Ranking nanobody variants against a helix-turn-helix regulator

The target, a helix-turn-helix transcriptional regulator from Bacteroidota: MDKEQLKKKIGQRIVELRSKKNWSQSDLARACNKDRQALEKLENGKVNPTVYSLLEIAKALEVPLKELVNFS

The starting binder, a nanobody: QWQLVESGGGLVQAGGSLRLSCTASGFTVSDYSMGWYRQTAGNEREWVAFITTDGYTGYADSVKGRFTISRDNAKNTVYLQMNSLKPEDTAVYYCATIGGKRDLPRSWGQGTPVTVSS

This is the structural model for those sequences.
């Protein structure tokens, strides 16, 4: 798995986890105090997130950080 | 001024199939991640499936292998093909935007009722 694939898989996993919570992109952005457009870029695999950014998202989603990289 | 209109629900016997449609106006569906949800009386809406802007799909465990989400950009429509239906699939089905190009407020339409008889 290369870098571009990893970025896309992380973004897709975030969309999946927030969809399960019945959350919009704006709901997650607000919950983790991020700009919505920044979250949109992350979810579409356009940025390489820091581990801390992923931790903030995981906390907002109420999942362990490892779930953001638990791809199937 | 944007809308999502669900259609295609009805009464069907167990083992049967239905195809639900979700047609958008006021925005382009391919610019957004889209989801299907369902709700039974007295319960919260349950996530069923999603499709991302780049076409990646995911499904709730209860429907994997039986339901398929797809998108027809020319018709500005998202579909939910439901096969091998079970009485437990009886619900009102809703579509929604779940994030994308613009910050669209979440709203729910009337939904499309599906009844699966045994």
């Amino acid at each position: 798995m290369d870098k571009e694939q990893l970025k896309k898989k992380i973004g897709q996993r975030i969309v999946e986890l927030r969809s399960k919570k019945n959350w919009s992109q704006s709901d997650l952005a607000r919950a983790c105090n991020k700009d919505r457009q920044a979250l949109e870029k992350l979810e579409n695999g356009k940025v390489n997130p820091t581990v801390y950014s992923l931790l903030e998202i995981a906390k907002a989603l109420e999942v362990p950080l490892k779930e953001l990289v638990n791809f199937s | 001024q944007w809308q999502l209109v669900e259609s295609g629900g009805g009464l069907v016997q167990a083992g049967g199939s239905l195809r639900l449609s979700c047609t958008a106006s006021g925005f382009t569906v391919s610019d957004y991640s889209m989801g299907w949800y369902r709700q039974t009386a007295g319960n919260e809406r349950e996530w069923v499936a999603f499709i991302t802007t780049d076409g990646y799909t995911g499904y709730a465990d209860s429907v994997k292998g039986r339901f398929t989400i797809s998108r027809d950009n020319a018709k500005n429509t998202v579909y939910l093909q439901m096969n091998s239906l079970k009485p437990e699939d009886t619900a009102v089905y809703y579509c929604a935007t779940i994030g994308g190009k613009r910050d669209l407020p979440r709203s729910w339409g009337q939904g499309t009722p599906v009844t699966v008889s045994s």

The site is mostly helical. The binder's framework rests on target Ser19, Lys20 and Asn22, its CDR2 loop on Gln12, Val15 and Glu16, and its CDR3 loop on Arg18, Gln25, Ser26 and Arg36. Numbering is sequential along each chain and follows no antibody scheme. All structures and outcomes are computed, and none has been checked by experiment. Each trial changes the current lead, initially the starting binder.

Trial 1. Binder Ser33 has no steady target contact, and Gly99 grazes target Arg18 and Gln25. Would S33A/G99Y make a stronger or a weaker candidate?

Result: Weaker, by prediction. No reliable pose emerges. Tyrosine may crowd CDR3, though neither change is tested alone.

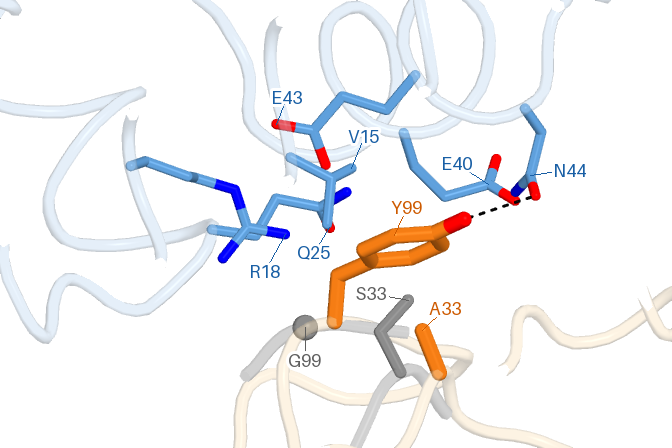
G99Y and S33A near target Arg18, Gln25 and Glu43, with old side chains gray, new ones orange and target residues blue. Dashes in these pictures mark polar contacts in a single prediction; only those that persist from model to model count as bonds in the text.

Trial 2. Binder Ile98 hydrogen-bonds through its backbone to target Arg18 and Gln25, while Arg102 brushes target Arg36. True or false: I98R/R102K changes binding very little?

Result: False; predicted binding deteriorates. The binder's placement becomes uncertain, perhaps because a long, charged side chain at 98 disturbs those backbone bonds.

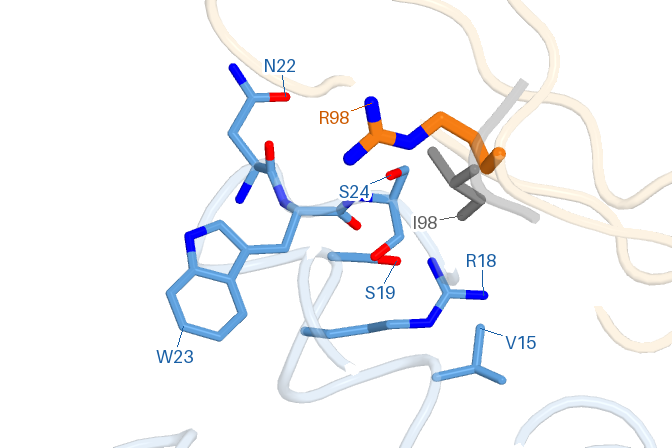
I98R near target Arg18, Ser19 and Asn22.

Trial 3. Binder Ile98 bonds to target Arg18 and Gln25, which Gly99 only skims. Is I98W/G99H enhancing, neutral or detrimental for affinity?

Result: Detrimental, as modelled. There is no dependable pose. Adjacent rings may be too bulky where the backbone approaches the target.

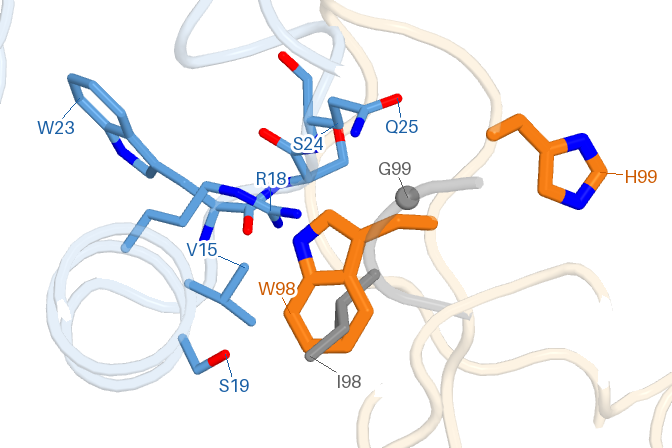
I98W/G99H laid onto the current lead's pose, near target Arg18, Ser19 and Gln25.

Trial 4. Binder Gly100 makes backbone hydrogen bonds to target Gln25 and Arg36. Binder Asp103 bonds to target Ser26 and lies against Arg36. Is complex formation favoured or disfavoured by G100S/D103Q?

Result: Disfavoured, the prediction says. The complex is poorly defined. Losing glycine's flexibility, or the negative charge beside target Arg36, could be responsible.

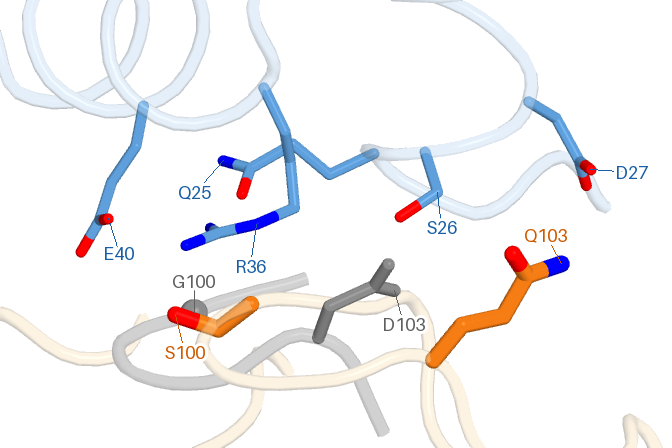
G100S/D103Q near target Gln25, Ser26 and Arg36.

Trial 5. Binder Gly99 lightly touches target Arg18 and Gln25, and the backbone of Lys101 bonds to target Arg36. Does G99Q/K101Y bind less or more avidly than the current lead?

Result: Less avidly, by computation. No clear arrangement is found. As in trials 1 and 3, position 99 may lack room for a side chain.

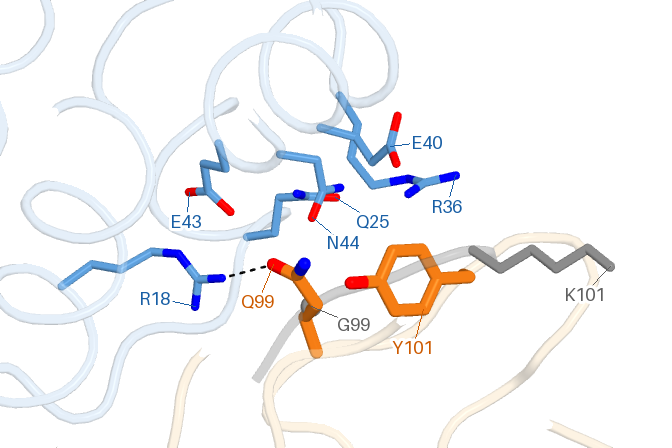
G99Q/K101Y near target Arg18, Gln25 and Arg36.

Trial 6. Binder Ser33 lacks a steady partner, Thr52 grazes target Val15, and Lys101 has its backbone bond to target Arg36. Is S33F/T52W/K101E affinity-enhancing, affinity-reducing or affinity-neutral?

Result: Predicted to be affinity-reducing. Without a trustworthy pose, contacts cannot show whether the added bulk or the charge reversal matters.

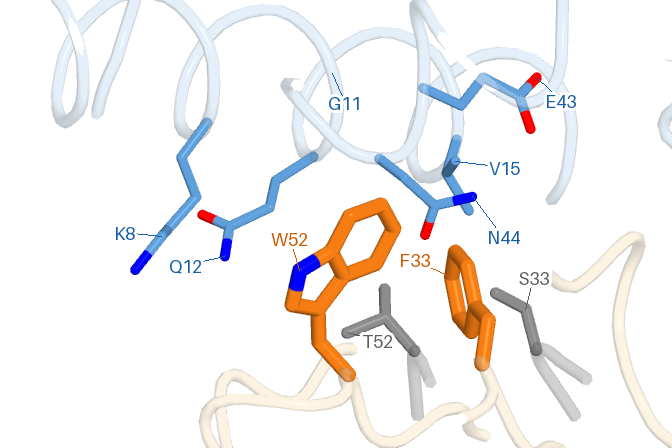
T52W and S33F near target Gln12, Val15 and Asn44.

Trial 7. Binder Tyr32 makes no steady contact, Asp54 brushes target Lys8 and Gln12, and Tyr56 rests on target Gln12. Would Y32F/D54G/Y56I be a stronger or a weaker candidate?

Result: Far stronger in the prediction, and it becomes the current lead. The pose shifts. The Gly54 backbone bonds to target Asn44, Ile56 fits against target Lys8, Gln12 and Asn44, and Phe32 still has no partner. Binder Ser33 gains a bond to target Arg18, while Ile98 and Gly100 lose theirs to target Arg18 and Arg36 respectively. Smaller residues probably let CDR2 settle closer, but no single change can take the credit.

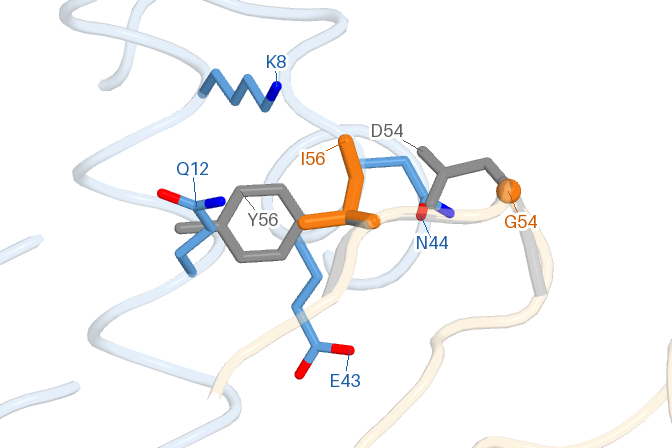
Y56I and D54G, with the old binder laid onto the new pose, near target Lys8, Gln12 and Asn44.

Trial 8. Binder Gly54 bonds to target Asn44, and Gly100 now only skims target Asn22. True or false: G54Q/G100A changes binding very little?

Result: False; modelled binding deteriorates sharply. No convincing pose remains. Either loop may need a backbone shape that glycine adopts most easily.

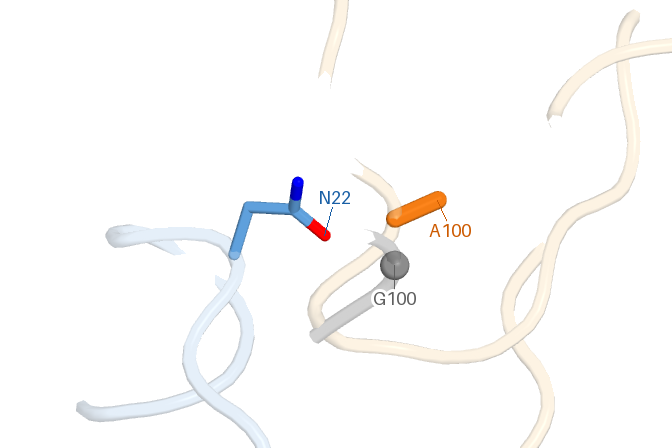
G100A near target Asn22.

Trial 9. Binder Thr52 leans on target Val15 and bonds to Asn44, while binder Ile56 contacts target Lys8, Gln12 and Asn44. Is T52P/I56Y enhancing, neutral or detrimental?

Result: Strongly detrimental to predicted affinity. The binder cannot be placed reliably. Proline removes a bonding hydroxyl and restricts the backbone, and the restored tyrosine may not suit the shifted pose.

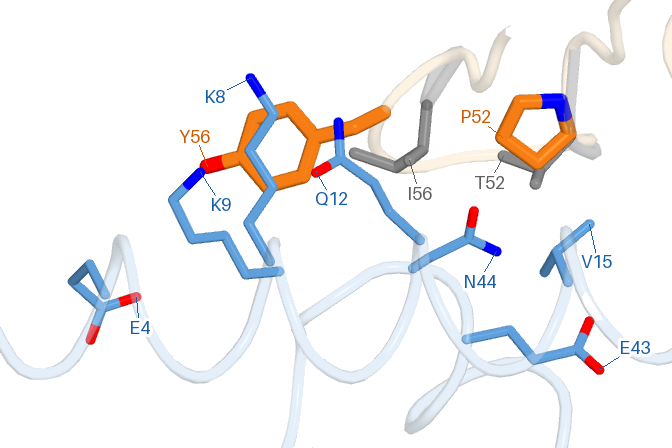
T52P/I56Y laid onto the current lead's pose, near target Lys8, Gln12, Val15 and Asn44.

Trial 10. Binder Val29 has no steady contact, and Ser33 hydrogen-bonds to target Arg18. Does V29I/S33D favour or disfavour complex formation?

Result: Formation is computed to be heavily disfavoured. Ile29 finds no partner, while Asp33 forms a salt bridge with target Arg18. Despite other new bonds, binder Tyr37, Thr52 and Thr53 lose theirs to target Asn22, Asn44 and Glu40 respectively. An attractive charge pair apparently cannot offset those losses.

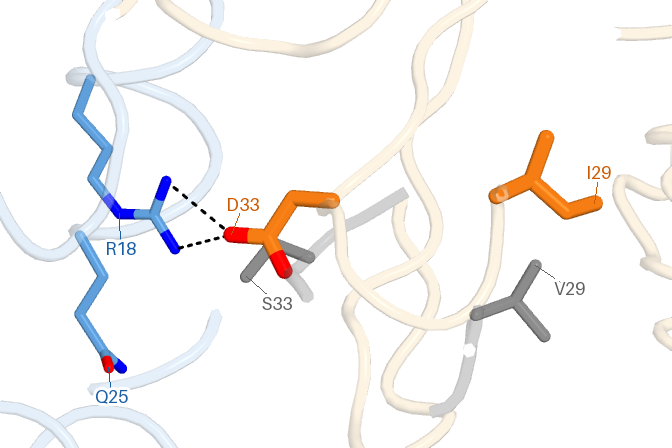
V29I/S33D with target Arg18 and Gln25.

Trial 11. Binder Ser33 bonds to target Arg18, and Ile56 sits against target Lys8, Gln12 and Asn44. Does S33Y/I56S bind less or more avidly than the current lead?

Result: More avidly, as predicted, and both changes carry forward. In a shifted pose, Tyr33 lies against target Val15, Glu40 and Glu43 and bonds to the backbone of Glu40 and Asn44. Binder Ser56 bonds to target Gln12. CDR3 regains backbone bonds to target Arg18 and Gln25, though binder Tyr37 loses its bonds to target Ser19 and Asn22. Tyrosine's reach plausibly helps, but its effect is not isolated.

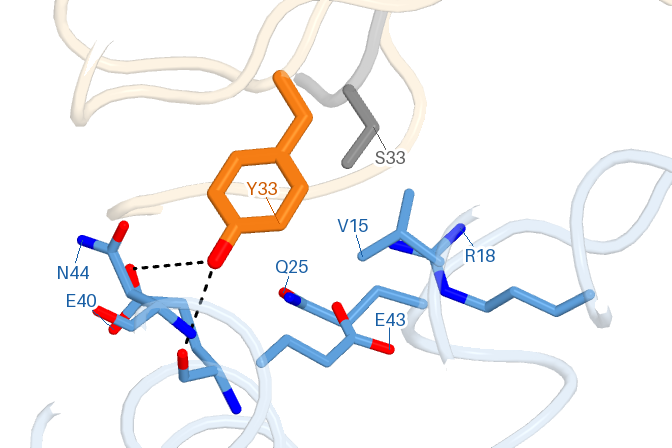
S33Y near target Val15, Glu40, Glu43 and Asn44.

Trial 12. Binder Tyr33 engages target Val15, Glu40, Glu43 and Asn44. Binder Thr53 bonds to target Asn44, and Gly99 grazes target Gln25. Is Y33L/T53S/G99L affinity-enhancing, affinity-reducing or affinity-neutral?

Result: Greatly affinity-reducing, as modelled. The pose becomes uncertain. Leucine cannot supply tyrosine's side-chain hydrogen bonds, and position 99 may again be crowded.

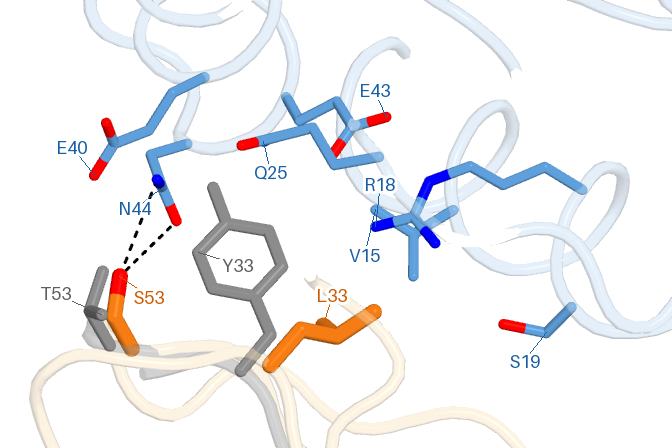
Y33L and T53S near target Val15, Glu40 and Asn44.

Trial 13. The backbone of binder Lys101 bonds to target Arg36, and binder Arg106 bonds to the side chain and backbone of target Asn22. Would K101Y/R106I be a stronger or a weaker candidate?

Result: Much weaker, by prediction. Tyr101 keeps the backbone bond, whereas Ile106 merely rests on target Ser24. The lost Asn22 bonds are the likelier cause, though losing lysine could also matter.

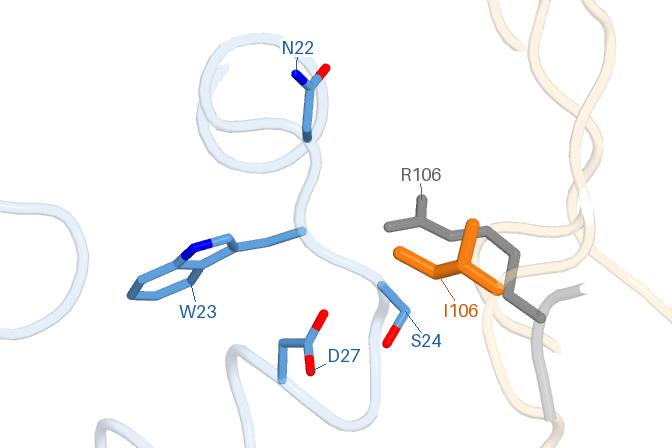
R106I near target Asn22 and Ser24.

Trial 14. Binder Ile98 and Gly100 together hold target Arg18, Gln25 and Arg36 through backbone bonds, and Arg106 holds target Asn22. True or false: I98T/G100E/R106I changes binding very little?

Result: False; computed binding deteriorates severely. No credible pose is found, possibly because several CDR3 anchors are disturbed at once.

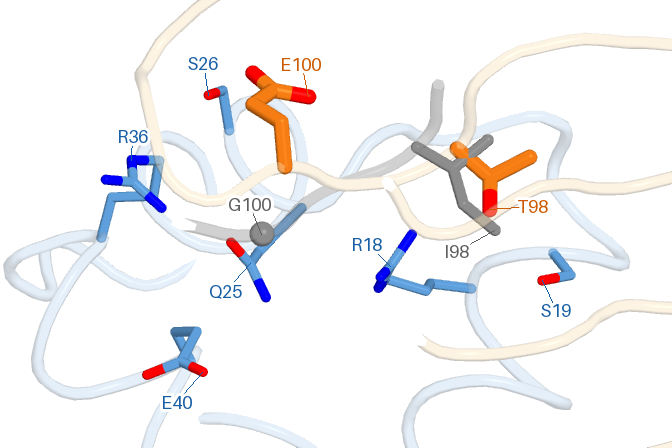
I98T and G100E near target Arg18, Gln25 and Arg36.

Trial 15. Binder Tyr33 spans target Val15, Glu40, Glu43 and Asn44, while binder Asp103 bonds to target Ser26 and touches Arg36. Is Y33N/D103L enhancing, neutral or detrimental?

Result: Highly detrimental to expected affinity. Asn33 scarcely reaches target Arg18, Gln25 and Glu43, and Leu103 only brushes target Ser26 and Arg36. Asparagine seems too short to replace the ring, and leucine's side chain cannot hydrogen-bond.

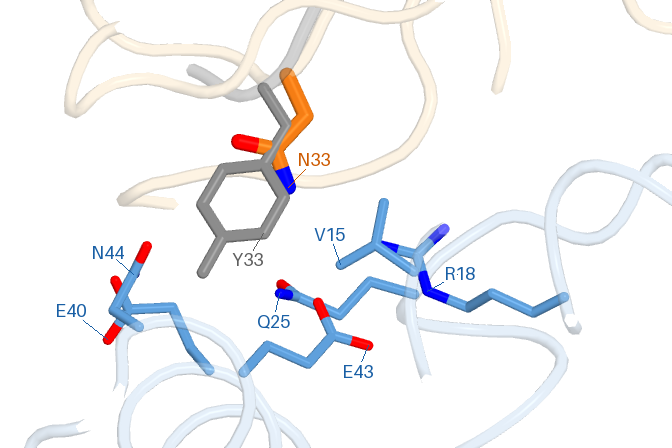
Y33N near target Arg18, Gln25, Glu40 and Glu43.

Trial 16. Binder Met34 has no steady contact, and Ser56 touches and bonds to target Gln12. Is complex formation favoured or disfavoured by M34I/S56I?

Result: Favoured in the prediction, and both changes are kept. Ile56 again meets target Lys8, Gln12 and Asn44, and binder Tyr33 gains bonds to target Gln25, Glu43 and Asn44. Broader packing may outweigh serine's bond, although Ile34, still without a steady contact, could help by positioning Tyr33.

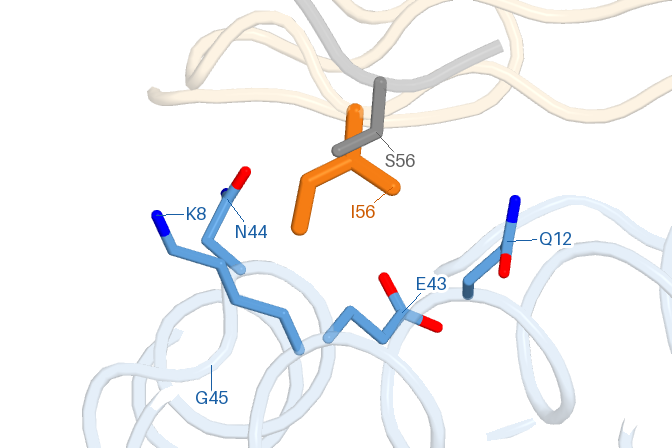
S56I near target Lys8, Gln12 and Asn44.

The best design overall comes from trial 16. It carries Y32F/S33Y/M34I/D54G/Y56I, has a confidently modelled interface, and is predicted to bind far better than the start.

Its sequence: QWQLVESGGGLVQAGGSLRLSCTASGFTVSDFYIGWYRQTAGNEREWVAFITTGGITGYADSVKGRFTISRDNAKNTVYLQMNSLKPEDTAVYYCATIGGKRDLPRSWGQGTPVTVSS

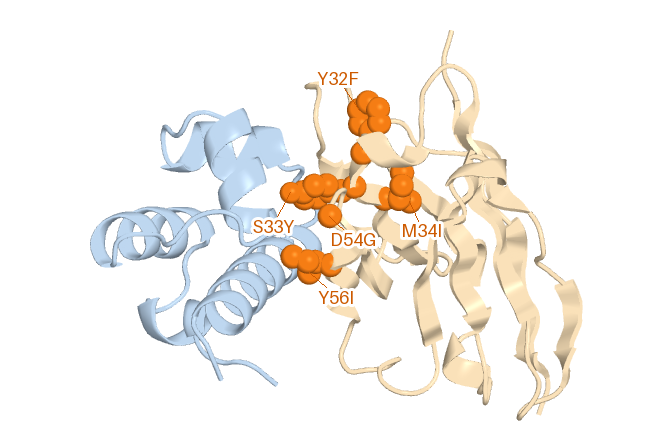
The final complex, target pale blue and binder pale orange, with side chains that differ from the start as orange spheres.

Against this target, the predictions favour a binder with tyrosine at 33, whose ring packs on target Glu40, Glu43 and Asn44 while its hydroxyl offers hydrogen bonds. In CDR2 they favour Thr52, Thr53 and Gly54 bonding to target Asn44, and a branched hydrophobic Ile56 against target Lys8 and Gln12. The binder's aromatic Trp47 and Phe50, never varied, cover the target helix from Gln12 to Lys20.

In CDR3 they favour keeping Ile98, Gly99 and Gly100, so that the backbone can reach target Arg18, Gln25 and Arg36, along with polar Asp103 for target Ser26 and Arg106 for target Asn22. Although every change was tested in combination, the predictions argue against replacing these loop glycines, placing proline or tryptophan at 52, trading hydrogen-bonding side chains for hydrophobic ones, or gaining a salt bridge at the expense of surrounding bonds.